The starting design was a 71-residue helical minibinder, set against a bacterial protein containing an elongation factor EF-Tu/EF1A C-terminal domain. Everything said here about structures and binding comes from computational prediction, not measurement.

Target: MFSFTDNLDIVDNKPIVVLAKIAMAPTDKGGRIGPFTKGLRPNHNFGSEEDRIFYIGQIEVPESEWVYPGETRELSITFLNARGLAEMLTPGRTWRIQEGPKLIGTGTVIAIE

Starting binder: MEKTLKELLEEVLEVLEKIGYKDKEAVEEFKEAIEKGRLISAVGLFSYIVGADGSEELEEYLEEVLKYVWN

Computed backbone of the complex, before any changes:
Amino acid sequence: MFSFTDNLDIVDNKPIVVLAKIAMAPTDKGGRIGPFTKGLRPNHNFGSEEDRIFYIGQIEVPESEWVYPGETRELSITFLNARGLAEMLTPGRTWRIQEGPKLIGTGTVIAIE
Amino acid sequence: MEKTLKELLEEVLEVLEKIGYKDKEAVEEFKEAIEKGRLISAVGLFSYIVGADGSEELEEYLEEVLKYVWN
Repeated sequence: MFSFTDNLDIVDNKPIVVLAKIAMAPTDKGGRIGPFTKGLRPNHNFGSEEDRIFYIGQIEVPESEWVYPGETRELSITFLNARGLAEMLTPGRTWRIQEGPKLIGTGTVIAIE
Repeated sequence: MEKTLKELLEEVLEVLEKIGYKDKEAVEEFKEAIEKGRLISAVGLFSYIVGADGSEELEEYLEEVLKYVWN
């Protein structure tokens, strides 16, 4: 069993939950082919394409719901509390949501919970 | 005989080097993160790598890695 206390990037074990506006890229603009539901943990890039700053966060989708390409939703994101993340999670902050190099959407912080 | 997250990520690095994964910059960043003990950063870089070229083997490794960090 792995413990977060073995990872120097982790500030503490308590995750950071934010409410964010999640705007999914349309499929014809390079987004996902299909929708997603609970458990998606894409790359959350708070840097640029060239200077990548990745964090891990689960996009929380309500039970029995799906989020489609091209859709904009207000959703909670549960982030692992990694070094540097808390300072970037401020209302109005926008970031890239990726699967590898593929830009599948963007997030904008609404509130920190 | 449980592996630590670092040991698992080192196995992943060996696979990436053995197959000659095309994005050398991403692999080097991944290696550097592991060496510096920035293991969550390394997981993020590995997730990027799998998203770019997600062979079944690499996807299975990513699932195993994510179970470690999310639990």

Helix 3 made most of the interface. At one end, I40 and S41 met the target's N7–I10 loop; further along, Y48 lay against target R52, F54, G100 and P101. From helix 4, W70 covered target R41, I56, G57, Q58, T78 and L80. Each candidate mutated the binder and was compared with its parent, the best design so far.

The short version for the first candidate, A26L with Y48W: likely no change in binding. Tryptophan kept the tyrosine's packing partners but lost its hydrogen bonds to target N43 and R52, while L26 in helix 2 only grazed R52. Another aromatic ring seemed tolerable at 48, at least in this pairing.

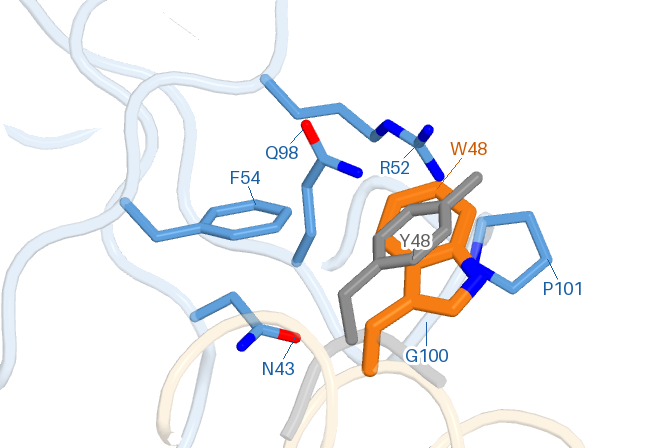
Y48W near target N43, R52, F54 and P101, with the old side chain gray, the new one orange and target residues blue. Here and below, any dashes link polar atoms that lie close in one sampled model; the discussion ignores those that don't recur across predictions.

V69I, in helix 4, did not alter the predicted affinity. The longer side chain reached target I56 instead of L80, apparently an even trade, although binder L39 and I40 also gained some packing.

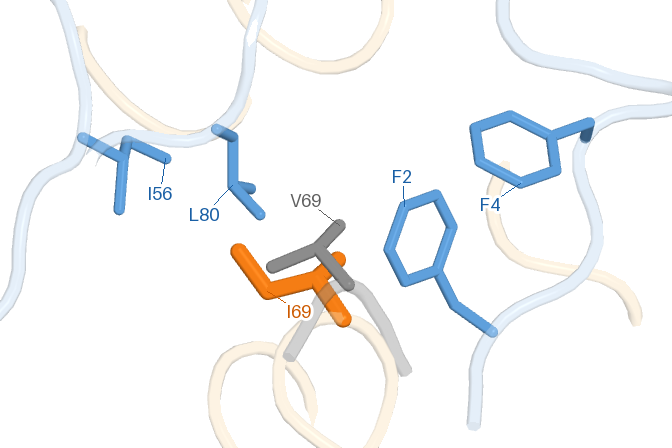
V69I beside target F2, I56 and L80.

Applied to the parent, L5F with Y48R was predicted to disfavor binding. L5 in helix 1 had rested against target F2, and Y48 against F54 and P101; now the binder could not be placed reliably. Arginine next to target R52 could be repulsive, but either mutation might have been responsible.

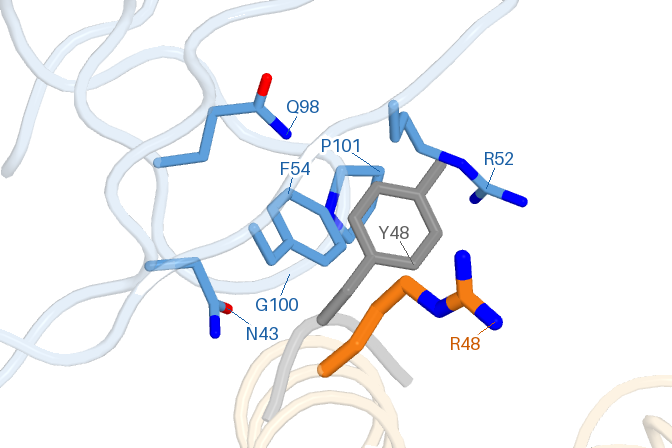
Y48R with target R52, F54 and P101.

The model estimated that E2N with Y68M did not change binding. Binder position 2 made no lasting contact either way, and methionine gave up the tyrosine's faint touch on target M1 and F2. The pose shifted, and binder R38 lost its packing and S41 its hydrogen bonds with target D9, at no evident cost.

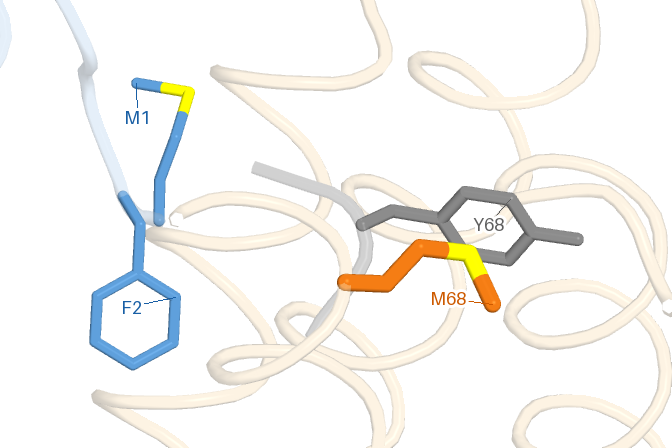
Y68M near target M1 and F2.

The Y48G, L66Q variant looked like a worse binder than the parent in the prediction, with no dependable placement. Glycine removed the ring lying on target F54 and P101, and it also tends to destabilize helices. L66 in helix 4 had only brushed target R41, so Y48G was the likelier cause.

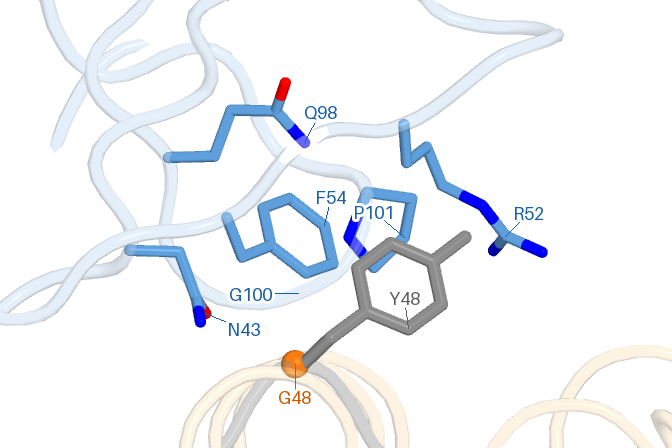
Y48G laid onto the earlier design's pose, with target R52, F54 and P101.

For V69F, the short version: likely no change in binding. Phenylalanine leaned on target L80 just as valine had, its extra bulk finding no new partner.

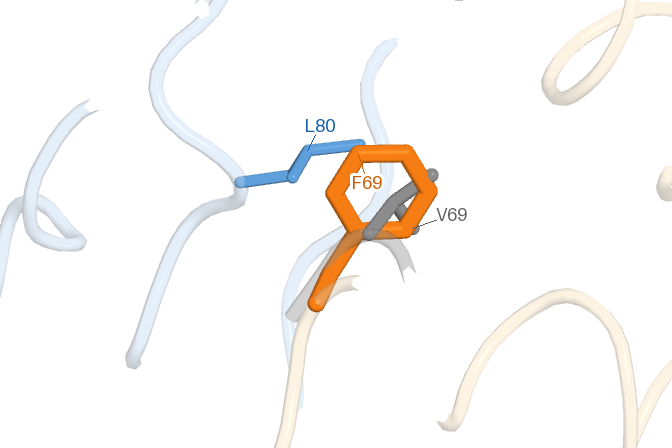
V69F beside target L80, with the old binder laid onto the new pose.

E2P left the computed affinity where it was. Neither glutamate nor proline engaged the target from this spot in the binder's N-terminal loop.

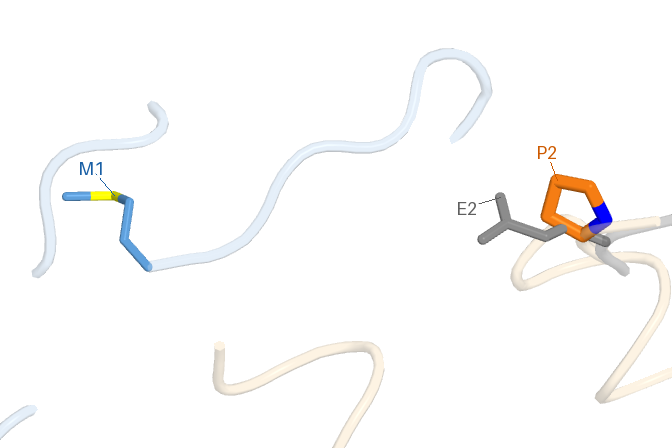
E2P near target M1.

E29W, in helix 2, was binding-neutral in the model. It exchanged a salt bridge with target R52 for packing against R52 and F2. The pose moved and some contacts with target N7 and D9 disappeared, so gains and losses may have cancelled.

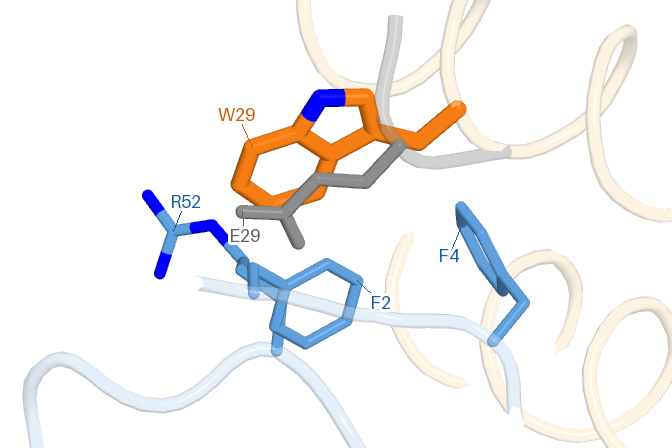
E29W with target F2, F4 and R52.

The model estimated that I40L boosted binding. Isoleucine had contacted target N7, D9 and I10; leucine kept D9 and I10, reached A82 and added a backbone hydrogen bond to D9, while binder Y48 lost its bond to target R52. Branching farther from the backbone probably fitted this largely nonpolar pocket better. This candidate became the parent.

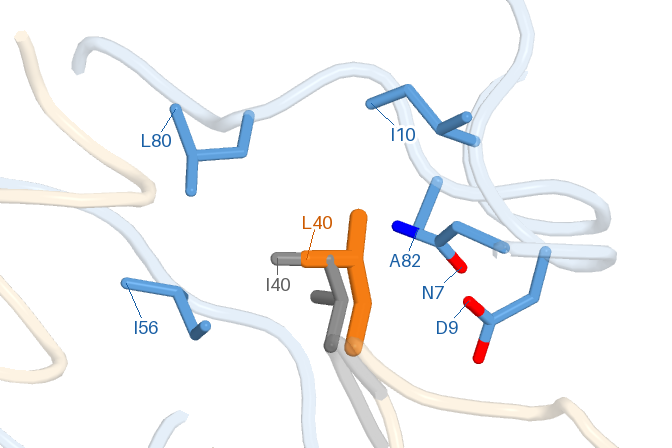
I40L among target N7, D9, I10 and A82.

The L66Q variant looked like a better binder than that parent in the prediction, and replaced it. Glutamine only skimmed target R41, as leucine had, so the local contacts did not explain the gain, though a salt bridge appeared between binder D23 and target R52. The result also pointed further toward Y48G as the earlier culprit.

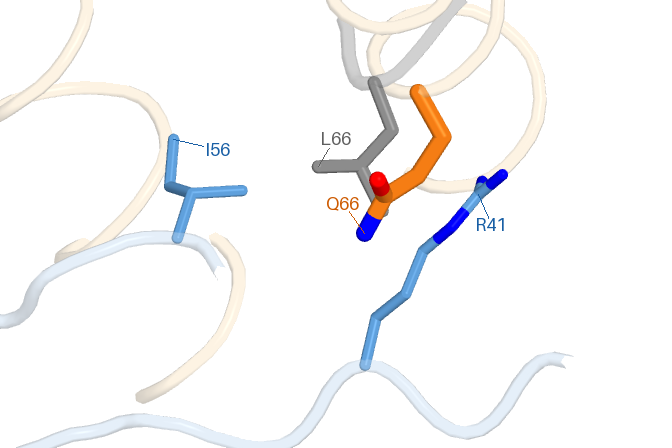
L66Q near target R41 and I56.

In short, for L40V: likely worse binding. In the parent, leucine now also reached target I56 and L80. Valine lost L80 and the backbone bond to D9, and the binder's D23 salt bridge went too. It was probably too short to fill the pocket.

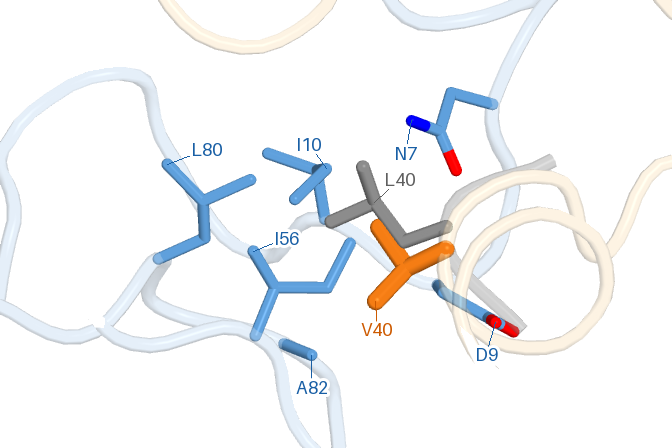
L40V among target D9, I10, I56, L80 and A82.

Together, Y68I and V69I increased the predicted affinity, and both were carried forward. I68 settled against target F2, where tyrosine had no lasting contact, and I69 spanned target I56 and L80, where valine met only L80. Helix 4 seemed to cover this hydrophobic surface more fully. V69I alone had been neutral, but in an earlier parent, so the credit could not be divided.

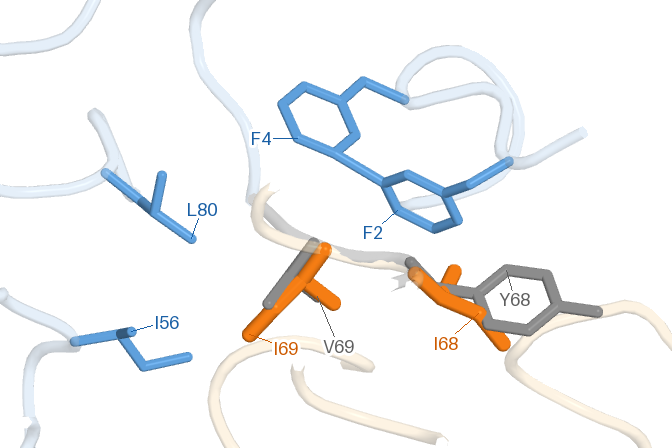
Y68I and V69I with target F2, I56 and L80.

Applied next, M1S with S47N was predicted to favor binding and gave a new parent. Binder position 1 stayed clear of the target. In helix 3, S47 by then only grazed target R41 and N43, whereas the longer asparagine hydrogen-bonded to the R41 backbone and lay against N43. Binder E25 also paired with target R52, and binder N71 bonded to the target's M1 backbone. S47N was the more plausible contributor, though never tested alone.

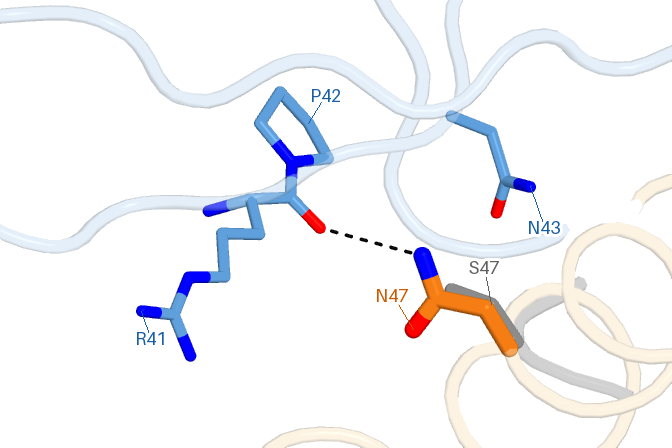
S47N beside target R41, P42 and N43.

By the model's estimate, K36N did not change binding. The lysine in helix 2 had just brushed target L8 and asparagine made no lasting contact, so there was little to lose.

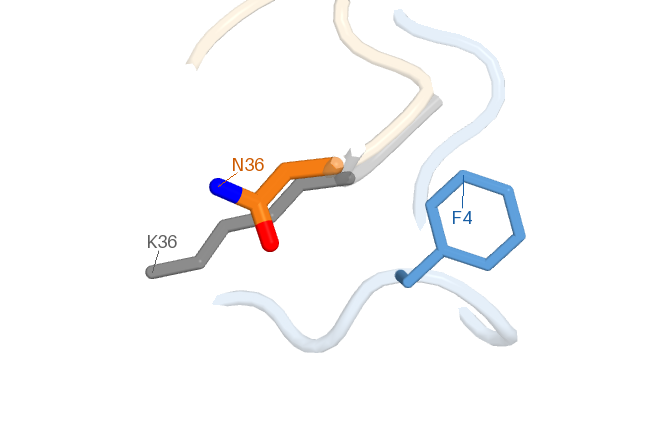
K36N near target F4.

The L40K variant looked like a worse binder than the parent in the prediction. Lysine abandoned leucine's contacts with target D9, I10, I56, L80 and A82, instead touching L8 and bonding to the N81 backbone. Backbone hydrogen bonds from binder G37 and L39 to the target loop also vanished. Presumably the charge could not be buried, leaving the pocket unfilled.

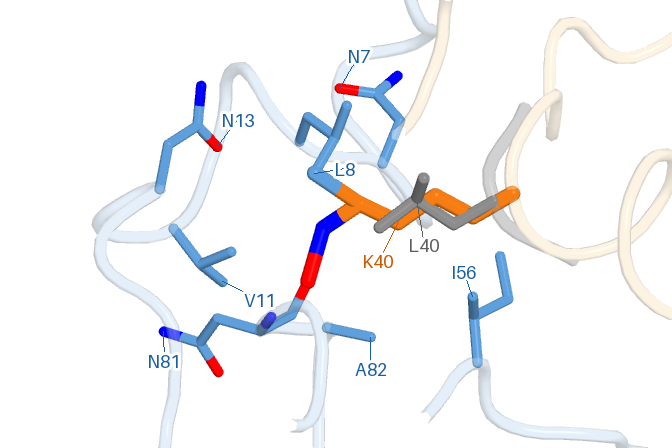
L40K with target L8, I56, N81 and A82.

The short version for W70F: likely worse binding. Phenylalanine still met target R41, I56, G57 and Q58 but fell short of T78 and L80, and binder L40 lost touch with I56. New hydrogen bonds from binder Y48 and Q66 did not compensate, suggesting that the larger indole ring mattered.

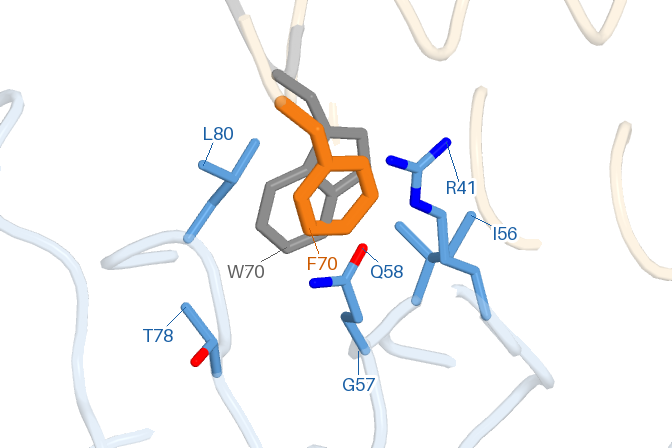
W70F against target R41, I56, Q58, T78 and L80.

The best design overall carried M1S, I40L, S47N, L66Q, Y68I and V69I. It was predicted to bind far better than the start, with a confidently modelled interface.

Final binder: SEKTLKELLEEVLEVLEKIGYKDKEAVEEFKEAIEKGRLLSAVGLFNYIVGADGSEELEEYLEEVQKIIWN

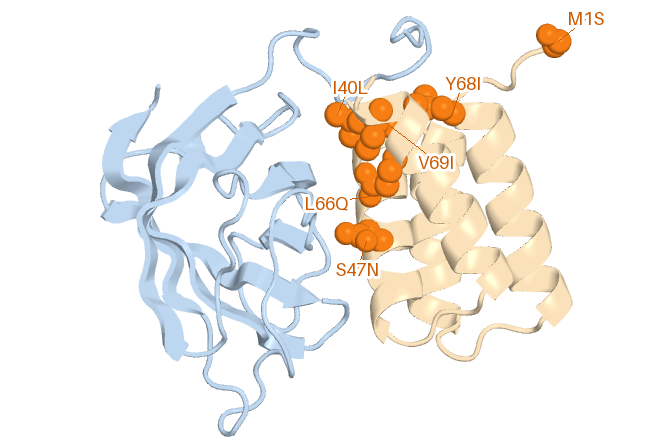
The final complex, target pale blue and binder pale orange, with side chains that differ from the start as orange spheres.

For this target, the predictions favored hydrophobic side chains of the right shape. Binder position 40 did best with leucine, nestled among target I10, I56, L80 and A82, and position 70 with tryptophan, reaching from target R41 to T78 and L80. The isoleucine pair at 68 and 69 covered target F2, I56 and L80, and position 48 appeared to need an aromatic ring over target F54 and P101.

Around that core, the favored design had asparagine at 47 bonding to the target's R41 backbone, glutamine at 66, and backbone hydrogen bonds from binder residues 37 and 39–41 to target N7–D9. Acidic side chains surrounded target R52, although the E29 salt bridge could be traded for packing. The predictions argued against shortening or charging position 40, shrinking the ring at 70 and, less certainly, putting glycine or arginine at 48.